# Design review: a nanobody against a hemerythrin domain-containing protein

The starting design is a 118-residue nanobody (VHH) set against a largely helical surface of its target, a hemerythrin domain-containing protein from Actinomycetes.

Target sequence: MKTIDLAEVLTQEHREIDAGIEAFVRSLAAGSVEPDPLVGAMAALRRHIYLEETLLFPPIRHAGMSMPLLVMAKEHGLLWRLMDHLDSLLAAQDVDALQVRCEELQLILDQHNRKEEPIVYPRSAGDLTSEEAQVLAQFVESGSTPDGWVCEAVG

Starting design: QVQLQESGGGLVQAGGSLRLSCAASGTISINDIMGWYRQAPGKEREFVATIIYGYKKYYADSVKGRFTISRDNAKNTVYLQMNSLKPEDTAVYYCAVAEMTPDGGEYWGQGTQVTVSS

In silico complex, binder last:
Amino acid sequence: MKTIDLAEVLTQEHREIDAGIEAFVRSLAAGSVEPDPLVGAMAALRRHIYLEETLLFPPIRHAGMSMPLLVMAKEHGLLWRLMDHLDSLLAAQDVDALQVRCEELQLILDQHNRKEEPIVYPRSAGDLTSEEAQVLAQFVESGSTPDGWVCEAVG
Amino acid sequence: QVQLQESGGGLVQAGGSLRLSCAASGTISINDIMGWYRQAPGKEREFVATIIYGYKKYYADSVKGRFTISRDNAKNTVYLQMNSLKPEDTAVYYCAVAEMTPDGGEYWGQGTQVTVSS
């Protein structure tokens, strides 16, 4: 299999997640609660976090990047707890709280992605073995997060 | 290159406090990560606290609420205020700096011993 540009693929997943959250926030501003875009974005974000913590970060950490990955993992914990709260707010249909918490999610994600994309993702080309890159690429294509998995900072 | 010098370790009774300092020489960006790790005899080195952008702080669960990290950006010095110390906090404490770039290095101090007696 030819080498996939993993940095580009993972960055595109960030844009798709961003778009889903933004679509939900726009529907709230228009007076409608349309949960599907937010539910989809949060599912994608949880899967994305699993991919990073189990397939991407370990080889990069082994290659010598330690403290930046620790910061990323701590921020994953913030995102994970916020997503759990948003699930509860959707169930309660608390529109004002949904607006506030989605804006918080967007802010934390923007700050997180602005570090991750230029600092961590470029390491994917050099720090993963061919086998590790292939496992990650296969997960991007068709992988799913194991039931009950929780990100490192929450678990 | 960056050189790190820790100070402030020592012997203290349980319940007491210590303040560790780590002075960095060389060029340090505000964006670089500064932090503290510790290693007890026979154990793996573990994360204690980190500060990024000079203000954003993260802690290990075992020290949250008792330890406070801070940074003096003008002096490139990071501090660890350790309160309510317990015997399990006994370790060599290491200061660390990581450059926030894809090719950036991580730099470590020589360590300072903290011993908490019961």

All structures here are computational predictions, and all outcomes are computed from the modelled interface rather than measured. Numbering is sequential along each chain and follows no antibody scheme.

The binder surrounds target M67 with I33 of CDR1, framework Y37, and A96 and A98 of CDR3, while its E106 hydrogen-bonds to the backbone of target S66 and M67. Framework F47 rests on target L70 and K74. In CDR2, Y53 lies against target K115, K56 hydrogen-bonds to target Q111, and Y58 meets target K74 and E75. M100 and P102 of CDR3 both reach target I119.

Each trial makes one or two swaps in the parent sequence, meaning the best binder design up to that point.

## CDR2 and the middle of CDR3

Relative to the parent sequence, Y58N with M100P makes the nanobody a far poorer predicted binder in trial 1. Y58 packs against target K74 and E75 and hydrogen-bonds to the latter, while M100 covers target P68, K115 and I119. The variant cannot be placed reliably on the target. Losing the aromatic ring or constraining CDR3 with proline could each be responsible.

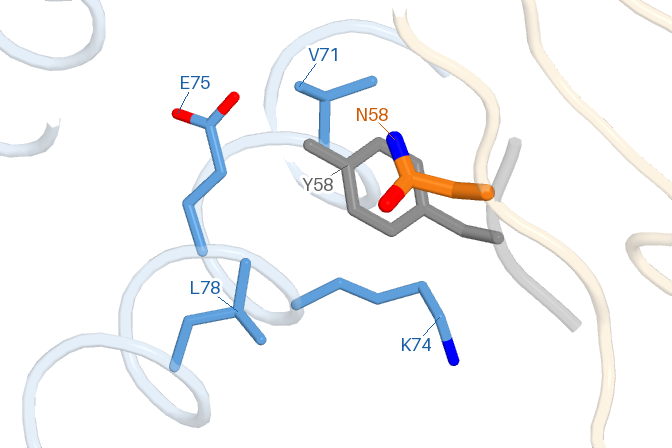
Y58N beside target V71, K74, E75 and L78, with the old side chain gray, the new one orange and target residues blue. The close-ups each come from a single predicted structure, whose polar contacts are dashed; the discussion ignores those that don't recur across predictions.

Swapped into the parent sequence in trial 2, P102Y leaves predicted binding about where it is. Like proline, tyrosine lies against target I119 and P122 and keeps a backbone hydrogen bond with target R123. The larger ring finds no new partner, which may be why it adds nothing, and the swap is not kept.

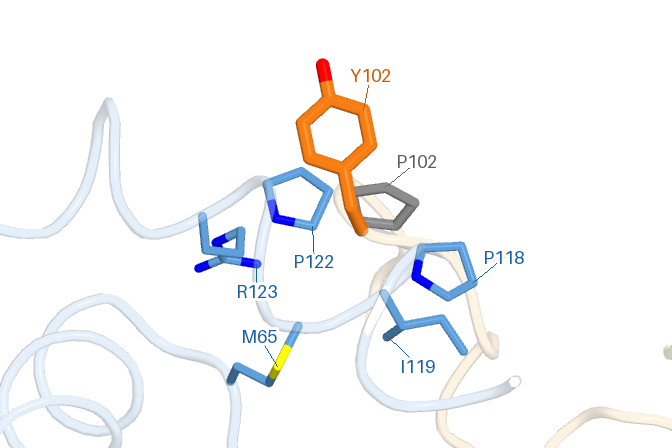
P102Y with target M65, P118, I119, P122 and R123.

With K56T and T101F in trial 3, modelled engagement of the target stays essentially unchanged. The short threonine loses lysine's hydrogen bond to target Q111. T101 only grazes target M65 and I119, and phenylalanine grazes just the latter. Binder P102 also lets go of target I119, P122 and R123. The contacts do not explain why these losses cost so little. Neither swap is carried forward.

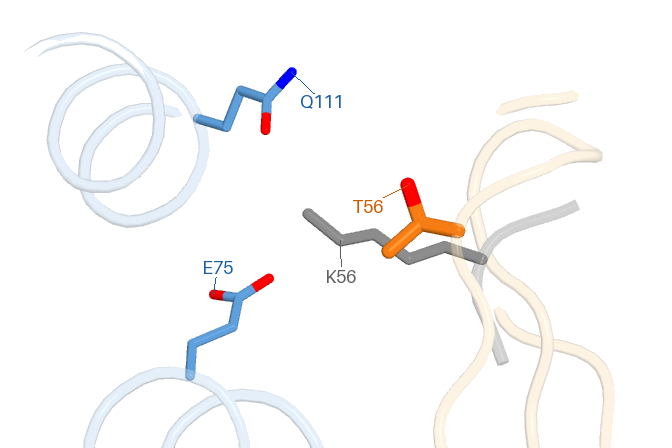
K56T with target E75 and Q111.

## Around target M67

The bottom line on E106I, in trial 4, is much poorer predicted binding. This CDR3 glutamate sits against target S66 and M67, where a loop enters a helix, and hydrogen-bonds to their backbone. The isoleucine variant has no dependable binding geometry. Backbone NH groups at the start of a helix often suit a carboxylate, and a hydrocarbon side chain cannot accept their hydrogen bonds, which plausibly accounts for the loss.

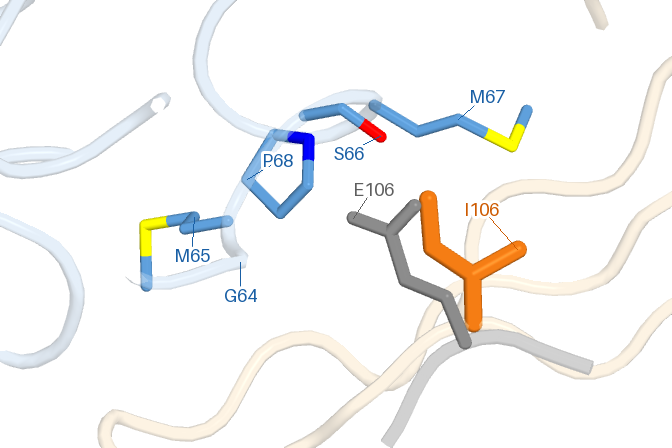
E106I with target G64, M65, S66, M67 and P68.

Were the binder to take on E106N, as in trial 5, the expected result would be weaker binding. Asparagine hydrogen-bonds to the backbone of target G64 in place of S66 and M67, and binder P102 comes away from target I119. Polarity alone seems insufficient here, so glutamate's reach or charge probably matters. E106 stays.

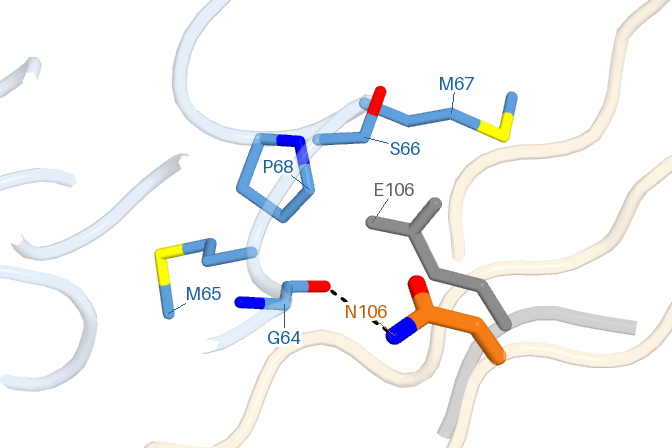
E106N with target G64, M65, S66, M67 and P68.

Trial 6 examines A98V with P102Y, and the result is a large loss in computed binding relative to the parent sequence. A98 fits against target M67 and P68, and P102 against target I119 and P122, but the variant's placement is too uncertain to assign contacts. Since P102Y alone is neutral, suspicion falls on A98V, whose branched side chain may be too bulky for the space.

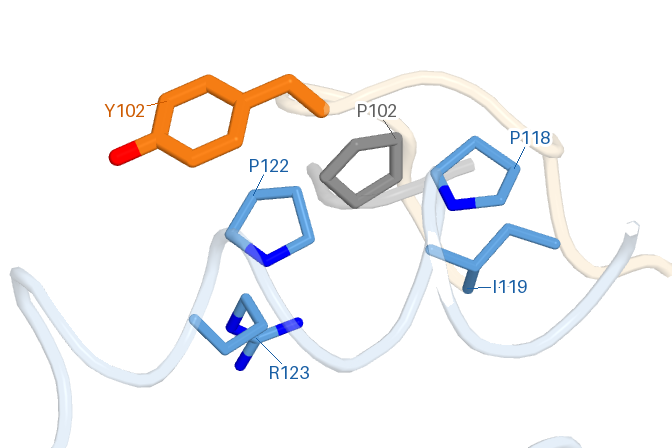
P102Y with target P118, I119, P122 and R123.

In trial 7, G35R yields a much poorer predicted binder than the parent sequence. This CDR1 glycine only brushes target M67, and with arginine no trustworthy complex emerges. A long, charged side chain probably intrudes on the room the target methionine needs. The starting design remains the parent sequence.

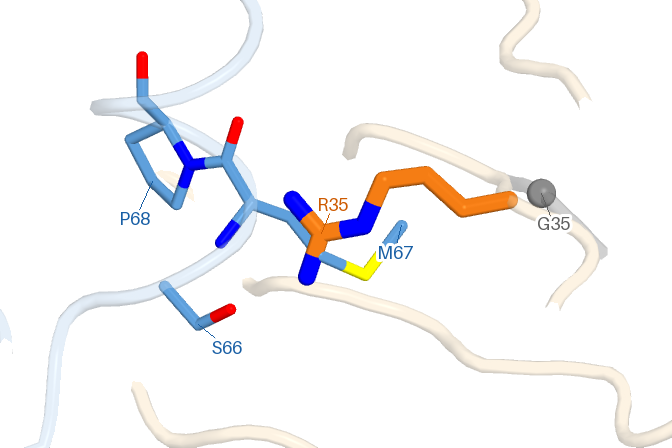
G35R, with the variant laid onto the earlier design's pose, beside target S66, M67 and P68.

## CDR3 near target I119

Introduced together in trial 8, V97R and M100L boost predicted binding to the target. Binder position 97 hardly reaches target M67 as either valine or arginine. L100 keeps methionine's packing against target P68 and I119 but gives up target K115. The less flexible leucine may suit this nonpolar patch, or arginine may help indirectly; the contacts do not settle it. Both swaps enter the parent sequence.

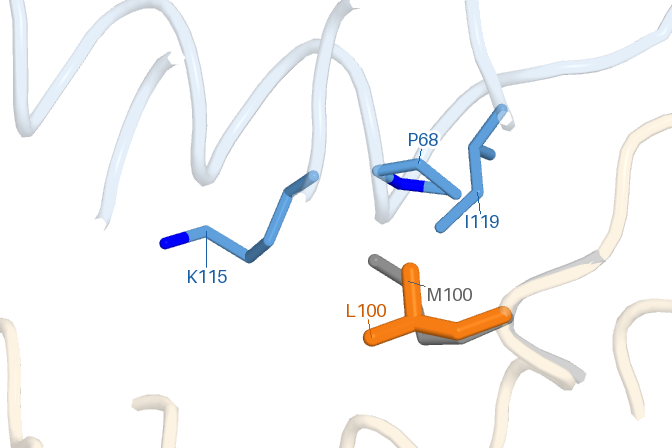
M100L with target P68, K115 and I119.

With R97V and P102V in trial 9, modelled engagement of the target wanes. Position 97 is again only marginally in touch with target M67. V102 retains target P122 and the backbone hydrogen bond with target R123, but lacks proline's contact with target I119. Either that loss or the removal of arginine could be the cause, and the parent sequence keeps R97 and P102.

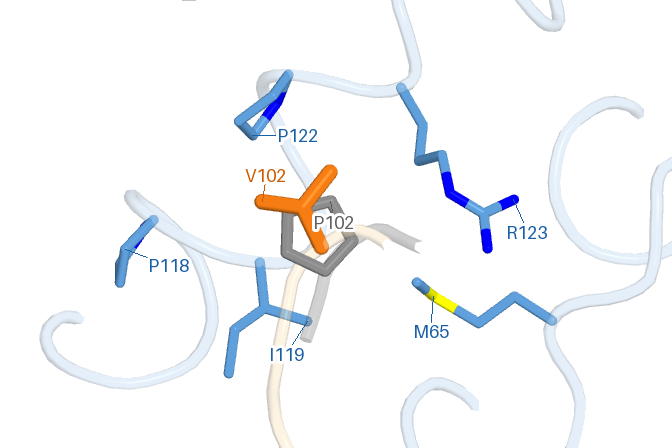
P102V with target M65, P118, I119, P122 and R123.

## CDR2 and CDR1 against the target helices

For I52V with K56R, in trial 10, the verdict is poorer predicted binding. V52 keeps isoleucine's contact with target K115 and adds target V71. R56 hydrogen-bonds to target Q111, which lysine only skims in this parent, and binder Y55 gains a hydrogen bond to the same residue. These apparent gains do not explain the decline, and the pair is dropped.

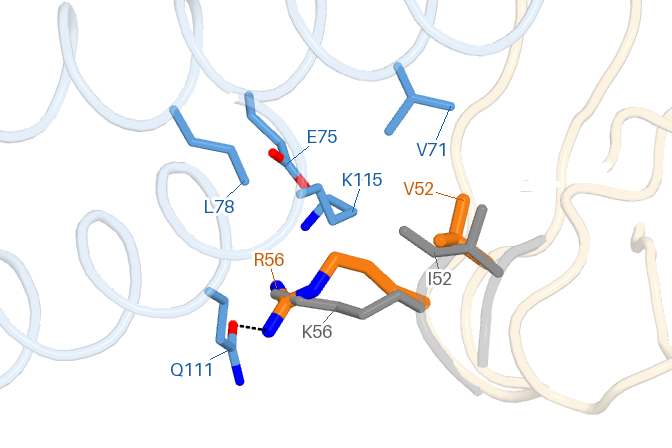
I52V and K56R with target V71, E75, L78, Q111 and K115.

When the binder takes on Y58W in trial 11, the result is an improvement in computed binding. Tyrosine rests on target K74 and hydrogen-bonds to target E75; tryptophan trades that bond for packing across target V71, K74 and E75. The broader ring seems to cover this helix face better. Elsewhere, binder Y53 switches from packing against target K115 to hydrogen-bonding with it, binder L100 picks up that lysine, and binder P102 releases target P122 and R123. W58 is carried forward.

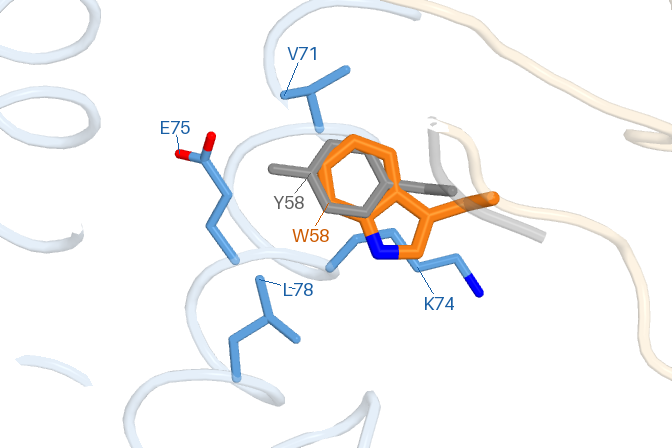
Y58W with target V71, K74, E75 and L78.

Trial 12 examines K56R alone, and the result is a gain in predicted binding over the parent sequence. K56 by now forms a salt bridge with target E75. Arginine keeps it, lies against target L78 and hydrogen-bonds to target Q111, suggesting that its length and broad guanidinium group let it span both helices. Binder Y53 also gains packing with target Q111, and binder W58 with target L78. R56 joins the parent sequence. The contrast with trial 10 may reflect I52V there, or the absence of W58.

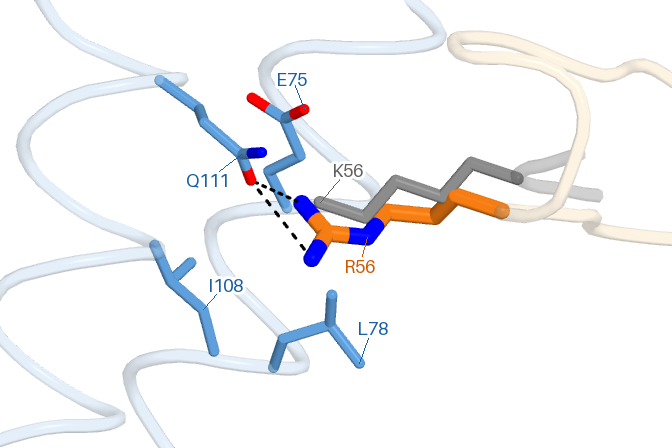
K56R with target E75, L78, I108 and Q111.

Relative to this parent sequence, I33V makes the nanobody a poorer predicted binder in trial 13. I33 in CDR1 touches target M67, P68 and V71, whereas valine, one carbon smaller, misses the proline. New packing between binder T50 and target L70 evidently does not compensate. This nonpolar patch appears to need isoleucine's reach, and I33 stays.

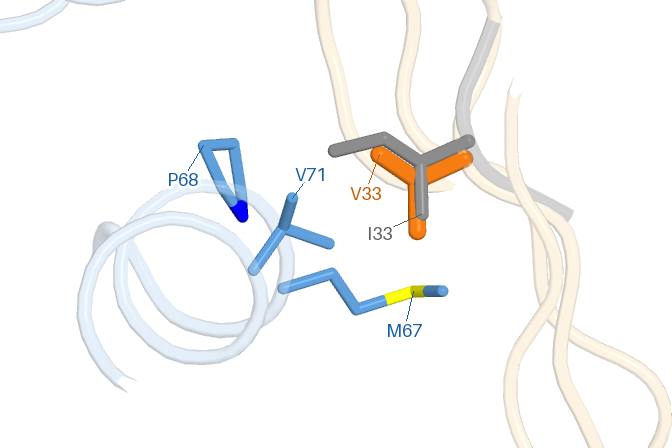
I33V with target M67, P68 and V71.

Placed in the parent sequence in trial 14, R56H impairs modelled binding. Histidine loses the salt bridge to target E75 and makes only glancing contact with target L78 and Q111. Shorter and mostly uncharged at neutral pH, it probably cannot bridge these residues as arginine does. The swap is discarded.

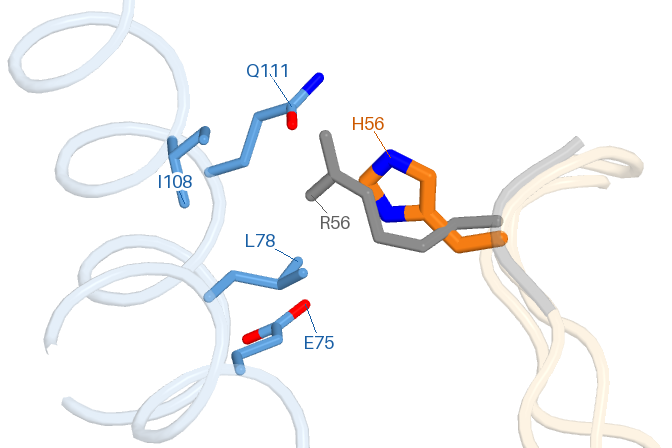
R56H with target E75, L78, I108 and Q111.

With I52A in trial 15, predicted engagement of the target falls sharply. Isoleucine leans on target K115, while alanine contacts target V71 instead. Binder Y53 also loses its hydrogen bond to target K115 and reverts to packing against it. I52 may hold that lysine in position, a reading consistent with a possible cost of the milder I52V in trial 10. Isoleucine is retained.

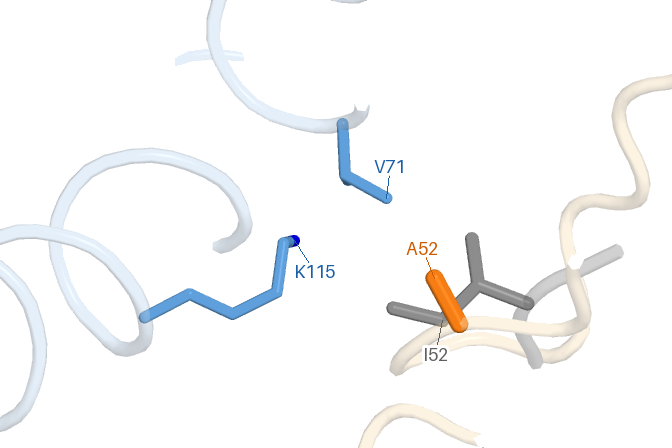
I52A with target V71 and K115.

The upshot of R56I, in trial 16, is far poorer computed binding. Isoleucine makes no lasting contact, forfeiting arginine's links to target E75, L78 and Q111. Binder Y53 leaves target Q111 and exchanges its hydrogen bond to target K115 for packing, although binder P102 regains its backbone bond with target R123. A short, branched hydrocarbon seems ill suited to this largely polar site, at least with W58 present; threonine is tolerated in trial 3, in a different background. R56 stays.

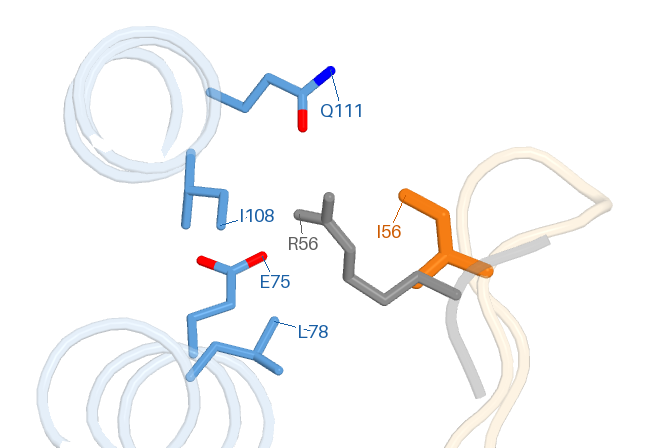
R56I with target E75, L78, I108 and Q111.

Were the binder to adopt G35M and T101W, as in trial 17, the expected result would be a large loss of binding. Where glycine scarcely meets target M67, M35 presses against it and target L70. W101 loses threonine's faint contact with target I119. Binder W108 now reaches target M67, but binder I33 and Y37 both lose it, and I33 also loses target P68. The swaps are not separated, yet together with G35R this suggests that bulk at position 35 disrupts the pocket. Neither is kept.

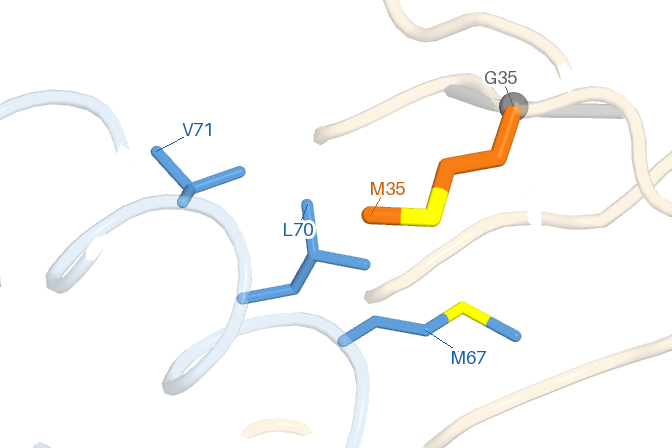
G35M with target M67, L70 and V71.

## The interface as a whole

The best design is the one from trial 12. It carries K56R, Y58W, V97R and M100L, and is predicted to bind far better than the starting design, with a confidently modelled interface.

Final design: QVQLQESGGGLVQAGGSLRLSCAASGTISINDIMGWYRQAPGKEREFVATIIYGYRKWYADSVKGRFTISRDNAKNTVYLQMNSLKPEDTAVYYCARAELTPDGGEYWGQGTQVTVSS

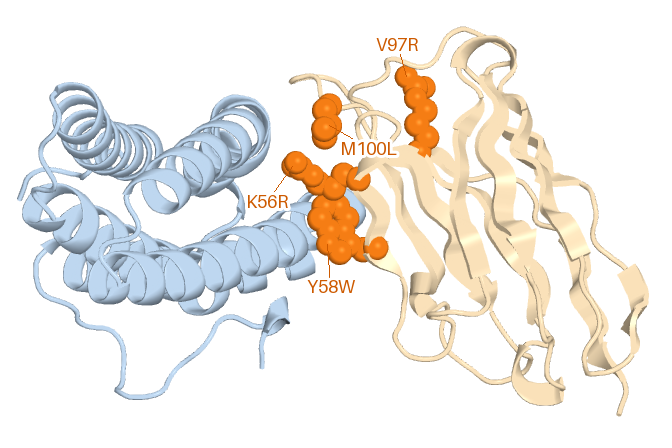
The whole final complex, with the target pale blue, the binder pale orange and the side chains that differ from the start as orange spheres.

The predictions favor a close, nonpolar fit around target M67, built from binder I33, Y37, A96 and A98, with glycine leaving room at position 35. Beside it, they favor glutamate at binder position 106 to accept hydrogen bonds from the backbone of target S66 and M67.

In CDR2, they favor a broad aromatic ring at 58 over target K74, E75 and L78, arginine at 56 linking target E75 and Q111, and isoleucine at 52 against target K115. Binder Y53 and Y55 add hydrogen bonds to target K115 and Q111 respectively, though neither is varied. In CDR3, leucine at 100 covers target P68, K115 and I119, but its benefit is seen only together with R97. Binder positions 101 and 102 show no gain from aromatic side chains.

On these predictions, the changes to avoid are added bulk at binder position 35 and probably 98, smaller side chains at 33 or 52, and shorter, uncharged replacements for R56 or E106.